The target is a DUF424 family protein from Thermoplasmata.

Target sequence: MSGTFYFKEHKHPKETLFAICDSEILGETFRDGDIRITVEESFYGGDLIEEVDLRSVIGSFTIINIVGNRAVDLAIEEGIIDPECVIVIGGVKHAQAVTL

Starting nanobody binder, numbered sequentially along the chain: QVKLEESGGGSVQAGGSLRLSCAASGHTSNIEEMGWFRQVPGKEREGVARIRVRSGRTWYADSVRDRFTISQDNAKNTVYLQMNSLKLEDTAIYYCTLDKSDDYRGPIIEKVWGQGTQVTVSS

Computed backbone of the complex, before any changes:
Amino acid sequence: MSGTFYFKEHKHPKETLFAICDSEILGETFRDGDIRITVEESFYGGDLIEEVDLRSVIGSFTIINIVGNRAVDLAIEEGIIDPECVIVIGGVKHAQAVTL
Amino acid sequence: QVKLEESGGGSVQAGGSLRLSCAASGHTSNIEEMGWFRQVPGKEREGVARIRVRSGRTWYADSVRDRFTISQDNAKNTVYLQMNSLKLEDTAIYYCTLDKSDDYRGPIIEKVWGQGTQVTVSS
Repeated sequence: MSGTFYFKEHKHPKETLFAICDSEILGETFRDGDIRITVEESFYGGDLIEEVDLRSVIGSFTIINIVGNRAVDLAIEEGIIDPECVIVIGGVKHAQAVTL
Repeated sequence: QVKLEESGGGSVQAGGSLRLSCAASGHTSNIEEMGWFRQVPGKEREGVARIRVRSGRTWYADSVRDRFTISQDNAKNTVYLQMNSLKLEDTAIYYCTLDKSDDYRGPIIEKVWGQGTQVTVSS
């Protein structure tokens, strides 16, 4: 489980959004005081994939939305997420990016 | 930014009524829920009532059910708490709250707090 991710593609007429989270946090809520993030199954609950598969698909999106320390770190390694744009809520990293 | 302005607090005898108001101003397009918390000094804040802005669905703490009613006026970005049959135990600072989402950050919800308004119930 720790080496896997959930990956869900949301296709729209003008954009493709990838929703990605660490597999172990699906359905969980993380909170710092008055701020919270919930890893909604309806948004993130897609295919369960390995790291190598994630690296192969991560470059083919218009919008990417990522929750999880492992997934965000991987996206930083791939150069699609700026480390300065990462937020942390309840010990969990979240980031979003847009590409063309 | 969103700001909350509370009004309607004060002193009332047990059995009486008060109506609290809370107006949201600023960036109000992403409000998911508004509500009221209360706090007796030295104790934790407790939820009193909430309303989901889009659906109008409400929630009440058991201690106030059937005595308090939350309502909204979306044209004014305002929620109300009608407090009837007030008891000594209802004495507290009442805080308006709202939960807002962020257009840019997806699943993140932030709770915003008002400054609080004192309600004092006396015998």

Every structure and binding outcome here is a prediction, with no laboratory measurement behind it.

Y104, in the binder's CDR3 loop, makes a backbone hydrogen bond to target Q96. How is Y104G expected to bind compared with the starting design?

Result: Likely impaired, and no reliable bound structure emerges. Glycine can still form backbone bonds, so the cost may come from the missing ring or a floppier loop.

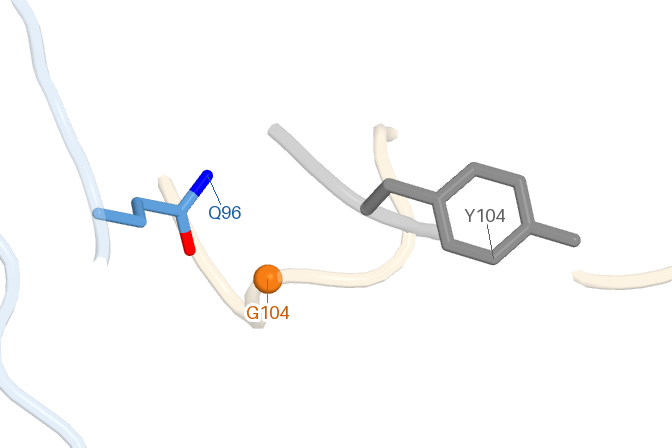
Y104G beside target Q96, with the old side chain gray, the new residue orange and the target blue. In every panel, a dashed line is a polar contact in that particular model; only those that persist from model to model count as bonds in the text.

Binder D99 forms a salt bridge with target R36, while binder R105 rests against target I87 and makes a backbone hydrogen bond to H94. Would D99Q with R105Y make the complex more or less stable?

Result: Less stable in the prediction, with the binder's placement uncertain. Glutamine cannot keep a salt bridge, but either edit could be responsible.

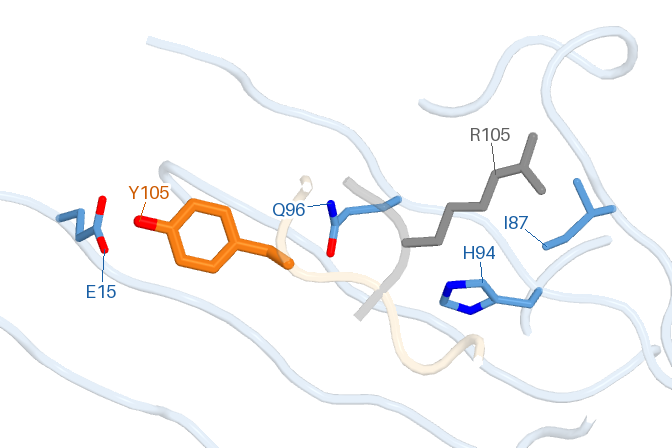
R105Y laid onto the earlier pose, near target E15, I87, H94 and Q96.

Binder I109 lies against R36, on a target strand, and their backbones share a hydrogen bond. Is predicted binding worse or better with I109Q?

Result: Worse, with no dependable pose. Isoleucine branches close to the backbone and favors an extended shape, which glutamine may support less well.

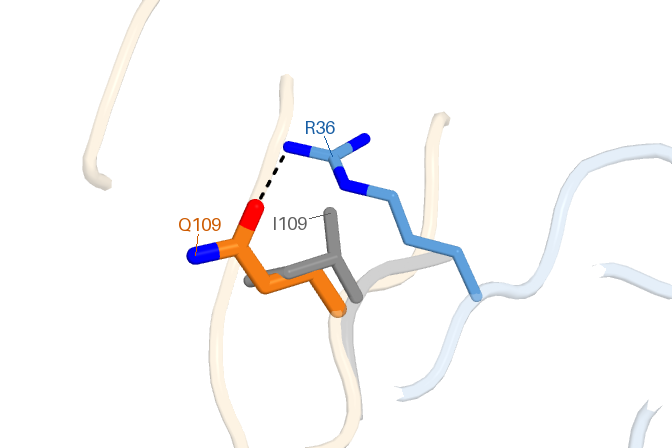
I109Q next to target R36.

I109V shortens that same binder side chain against target R36 by one carbon. Is this mutant better, worse or a tie?

Result: A predicted tie, so the starting design remains the current lead. Valine keeps the backbone bond and the contact with target R36, suggesting that a smaller branched side chain suffices.

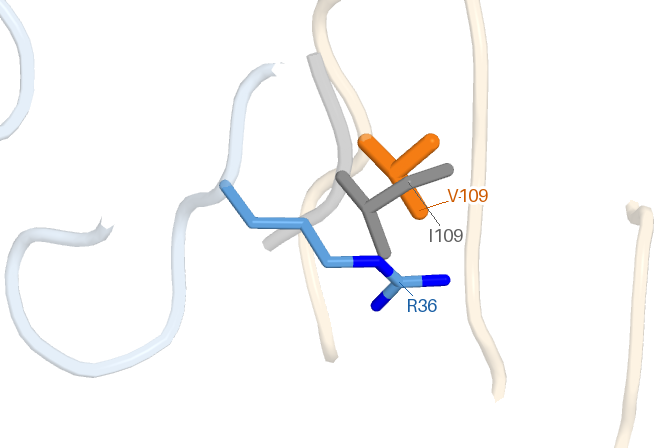
I109V next to target R36.

Binder P107 nestles against target I37, Y44 and H94. Does P107W improve binding?

Result: No, it is predicted to bind worse and cannot be placed reliably. Tryptophan may be too bulky for this spot.

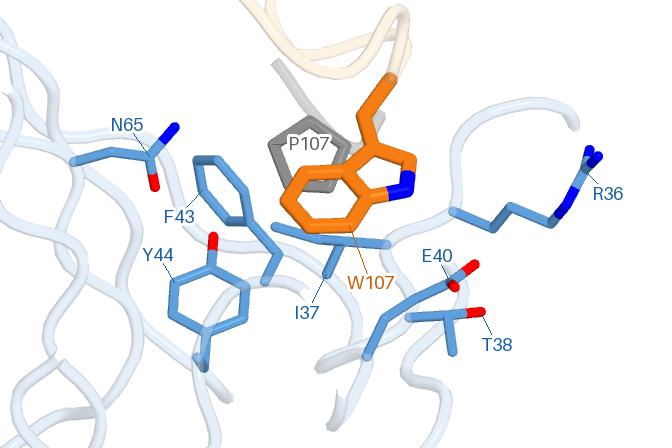
P107W among target I37, F43, Y44 and N65.

P107Q puts glutamine in place of that proline beside target I37, Y44 and H94. What is the expected effect on binding?

Result: Likely improved, and this mutant becomes the current lead. Q107 keeps target I37 and Y44 and trades H94 for F43. Binder Y104 also gains target I63, and binder R105 reaches target F43. A slender, flexible side chain may fit better against the target's aromatic helix residues.

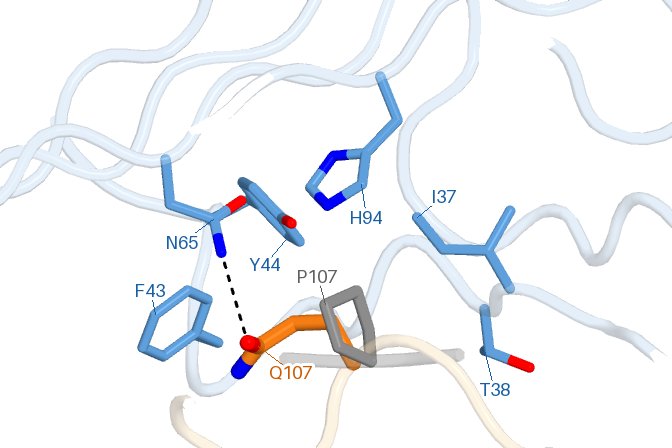
P107Q among target I37, F43, Y44 and H94.

Binder D99 still pairs its negative charge with target R36. Would D99P leave the complex more or less stable?

Result: Far less stable, as modelled, with no trustworthy pose. Proline removes the charge and restricts the backbone, and both could contribute.

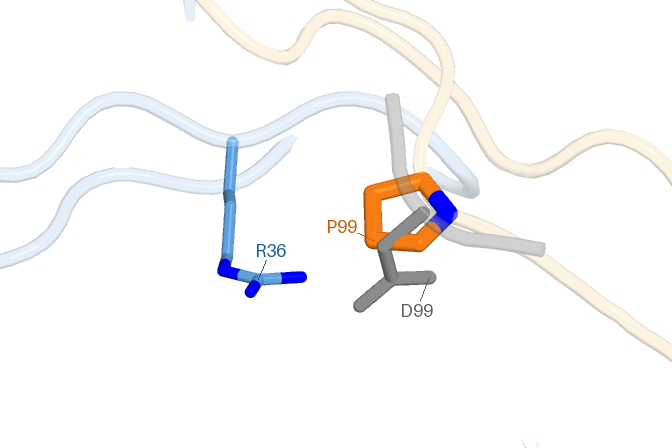
D99P laid onto the earlier pose, beside target R36.

Binder I108 touches target I37, I89 and H94, and binder E110 touches target I35. Is binding worse or better with I108K and E110D?

Result: Predicted to be far worse, with the bound arrangement unresolved. A charged lysine among greasy side chains is a plausible cause, though the shorter aspartate may share the blame.

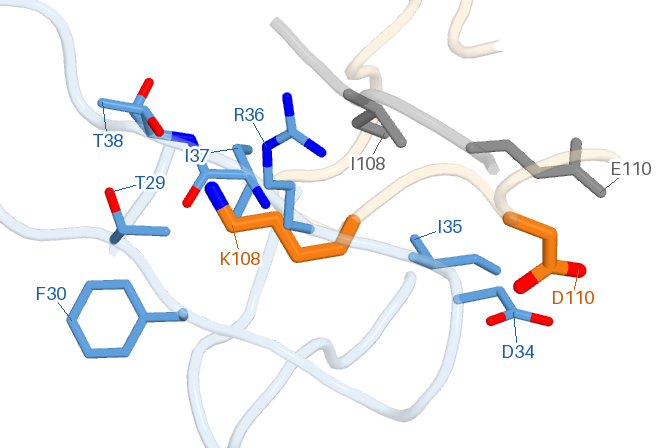
I108K and E110D laid onto the earlier pose, near target D34, I35, R36 and I37.

Binder K111 lies against target D34 and bonds to it backbone to backbone, close to positive target R36, which binder I109 contacts. Is I109V with K111E better, worse or a tie?

Result: Worse by prediction, without a reliable pose. I109V alone ties in the starting design, so suspicion falls on K111E. Glutamate might relieve repulsion from target R36 only to meet it at D34.

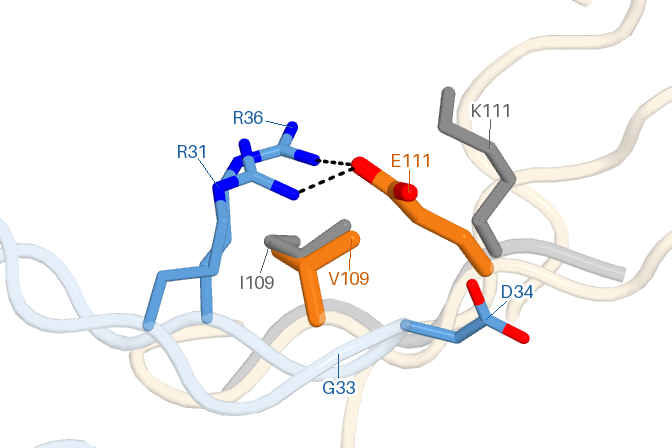
K111E and I109V near target R31, D34 and R36.

Binder D99 has its salt bridge to target R36, and binder Y104 now leans on target I63 and Q96. Does D99W with Y104S strengthen binding?

Result: No, computed binding falls sharply and no clear pose remains. Losing the charge, adding bulk at 99 or removing the ring at 104 could each matter.

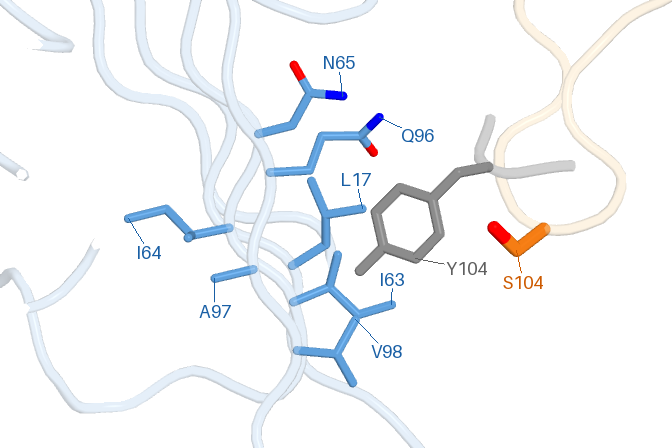
Y104S laid onto the earlier pose, near target I63, Q96 and V98.

Binder R105 now rests on target F43, and binder E110 on target I35. How is R105D with E110Y expected to compare with the current lead?

Result: Likely much improved, and both edits carry forward alongside Q107. D105 hydrogen-bonds to target N65 and H94 and sits against H94 and Q96, while Y110 keeps the contact with target I35. Binder Y104 regains its backbone bond to target Q96 but leaves I63, and binder I108 loses target I37 and I89. The new polar bonds may outweigh the lost packing, though this mutant cannot separate the two edits.

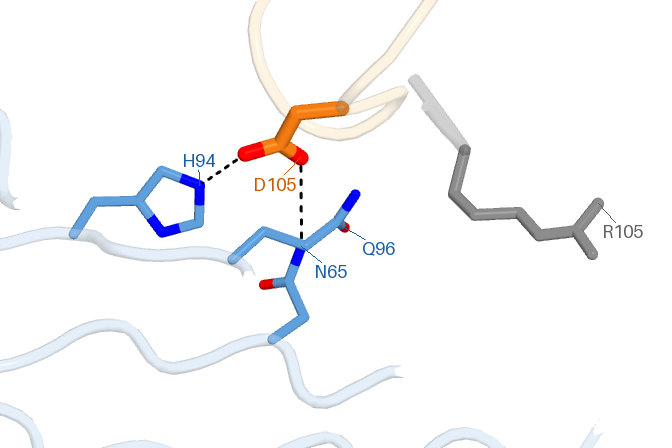
R105D with the old binder laid onto the new pose, near target N65, H94 and Q96.

Binder Y110 lies against target I35. Would Y110Q make the complex more or less stable?

Result: About equally stable in the prediction, so Y110 stays. Q110 only grazes target D34 and I35. The ring appears dispensable, pointing to D105 as the main source of the preceding gain.

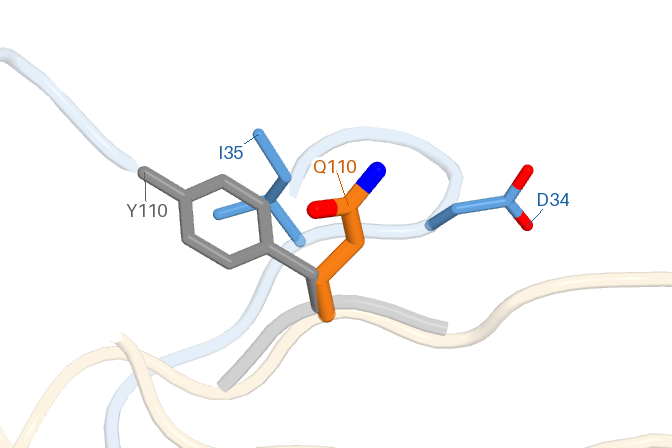
Y110Q beside target D34 and I35.

Binder D105 bonds to target N65 and H94, and binder I109 pairs with target R36. Is predicted binding worse or better with D105T and I109V?

Result: Far worse. V109 keeps its contacts. T105 touches target F43 and bonds to N65 and Q96 but loses H94, and binder Y104 loses its backbone bond. Threonine probably cannot reproduce aspartate's charge and bonding geometry.

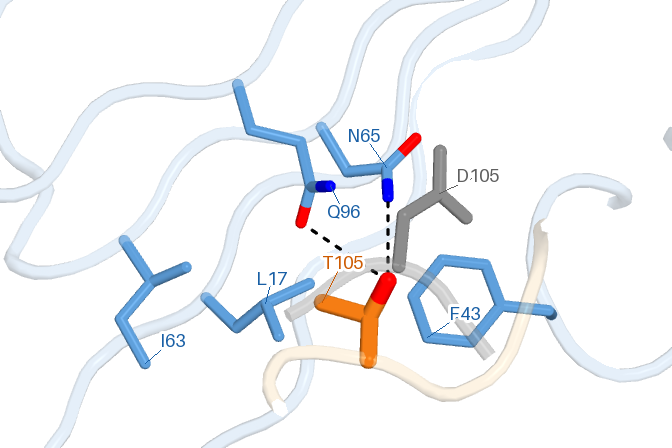
D105T with the old binder laid onto the new pose, near target F43, N65 and Q96.

D105Y puts a large ring in place of the aspartate bonded to target N65 and H94. Is it better, worse or a tie?

Result: Predicted to be far worse. Y105 bonds to target E15 and contacts L17, F43 and I63. Binder Y104 swaps its bond to target Q96 for contact with I63, and binder I108 regains target I89. The added packing apparently cannot replace aspartate's bonds.

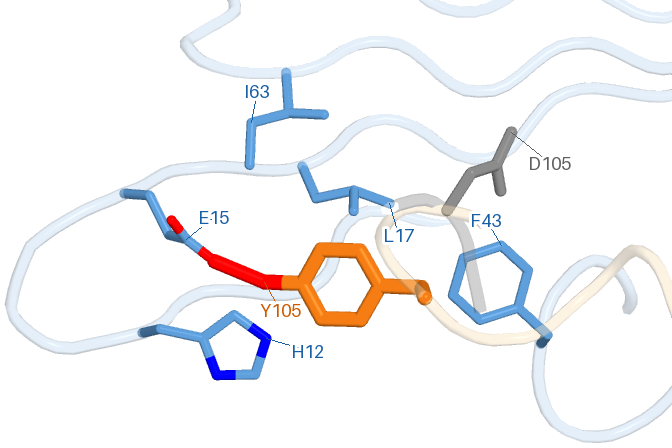
D105Y with the old binder laid onto the new pose, near target E15, L17, F43 and I63.

Binder D105 engages target N65, H94 and Q96, while binder K111 pairs with target D34. Does D105P with K111F help binding?

Result: No, expected binding is much weaker, with no convincing pose. Proline's side chain cannot hydrogen-bond and may distort the loop, while phenylalanine's part is unknown.

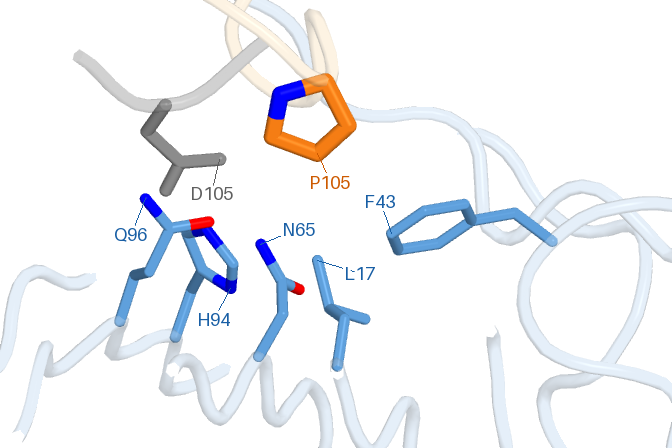
D105P laid onto the earlier pose, near target N65, H94 and Q96.

Binder Y104 bonds to target Q96 and touches V98, and binder I108 meets target I87 and H94. What binding outcome is expected from Y104G with I108V?

Result: Likely severely impaired. G104 only brushes target Q96, and V108 shifts to target I89. Binder D105 loses target H94 and Q96, settling against F43 and N65. One or both of the trimmed side chains may help position the aspartate.

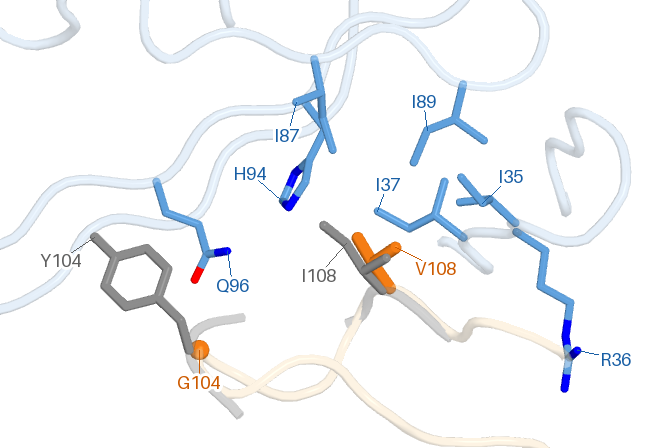
I108V and Y104G near target I87, I89, H94 and Q96.

Y104I replaces the binder ring beside target Q96 and V98 with a branched side chain. Would the complex be more or less stable?

Result: Less stable, as computed. I104 touches target Q96 but lacks the backbone bond and the V98 contact, suggesting that tyrosine's reach and shape matter.

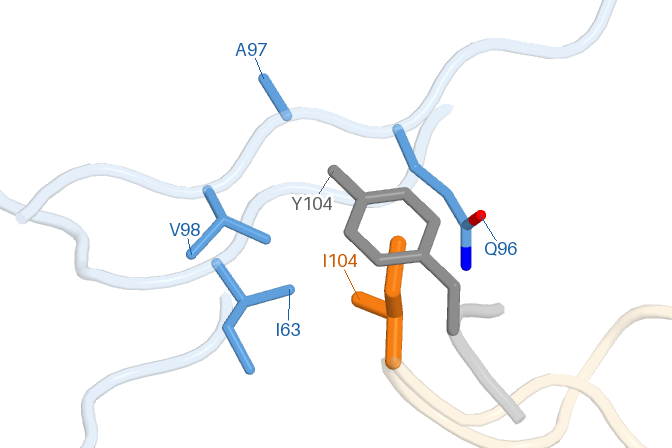
Y104I near target I63, Q96, A97 and V98.

D105N removes the binder's charge beside target N65 and H94, and I109V trims the side chain against target R36. Is binding worse or better with both?

Result: Worse in the prediction. Both positions keep their contacts, so these do not explain the drop. Given valine's earlier tie, a charged aspartate may simply make stronger hydrogen bonds than asparagine.

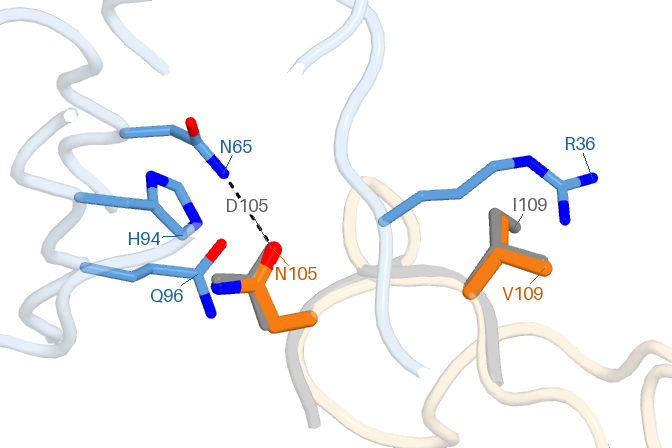
D105N and I109V near target R36, N65, H94 and Q96.

D105E keeps the charge but lengthens the binder side chain bonded to target N65 and H94. Is it better, worse or a tie?

Result: Far worse, as modelled. E105 loses both hydrogen bonds and touches only target Q96, although binder I108 regains target I89. Glutamate is probably too long to place its charge correctly.

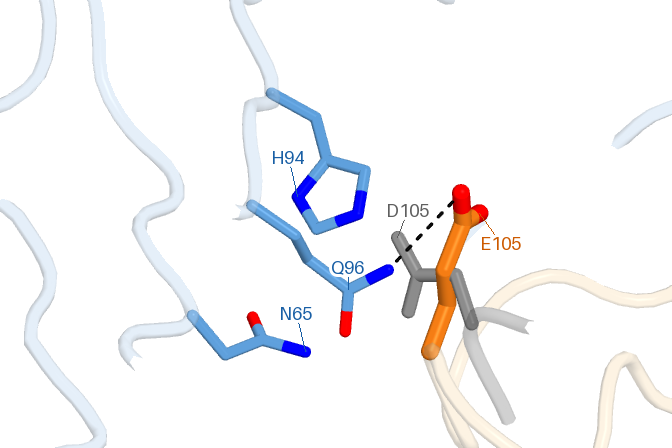
D105E near target N65, H94 and Q96.

The best design overall carries P107Q, R105D and E110Y. It is predicted to bind far better than the start, with a confidently modelled interface.

Final sequence: QVKLEESGGGSVQAGGSLRLSCAASGHTSNIEEMGWFRQVPGKEREGVARIRVRSGRTWYADSVRDRFTISQDNAKNTVYLQMNSLKLEDTAIYYCTLDKSDDYDGQIIYKVWGQGTQVTVSS

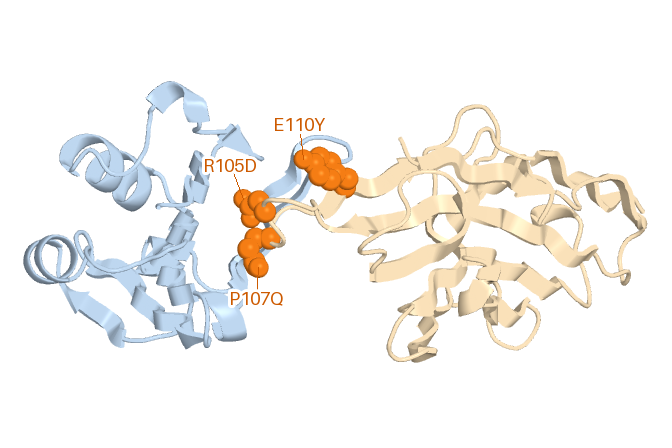
The whole final complex, with the target pale blue, the binder pale orange and the side chains that differ from the start as orange spheres.

The predictions favor a CDR3 that presents aspartate at 105 to target N65 and H94, where both length and charge appear to count. Around it they favor tyrosine at 104 against target Q96 and V98, and glutamine at 107 against target I37, F43 and Y44. Binder 109 and 111 pair their backbones with target R36 and D34, with isoleucine or valine suiting 109. Aspartate at binder 99 supplies the salt bridge to target R36.

Binder I108 and K111 also seem worth keeping, though that evidence comes from paired edits, while 110 accepts tyrosine or glutamine. The predictions argue against losing the ring at 104, placing tryptophan at 107, removing the acid at 99, or trading the hydrogen bonds at 105 for greasy contact.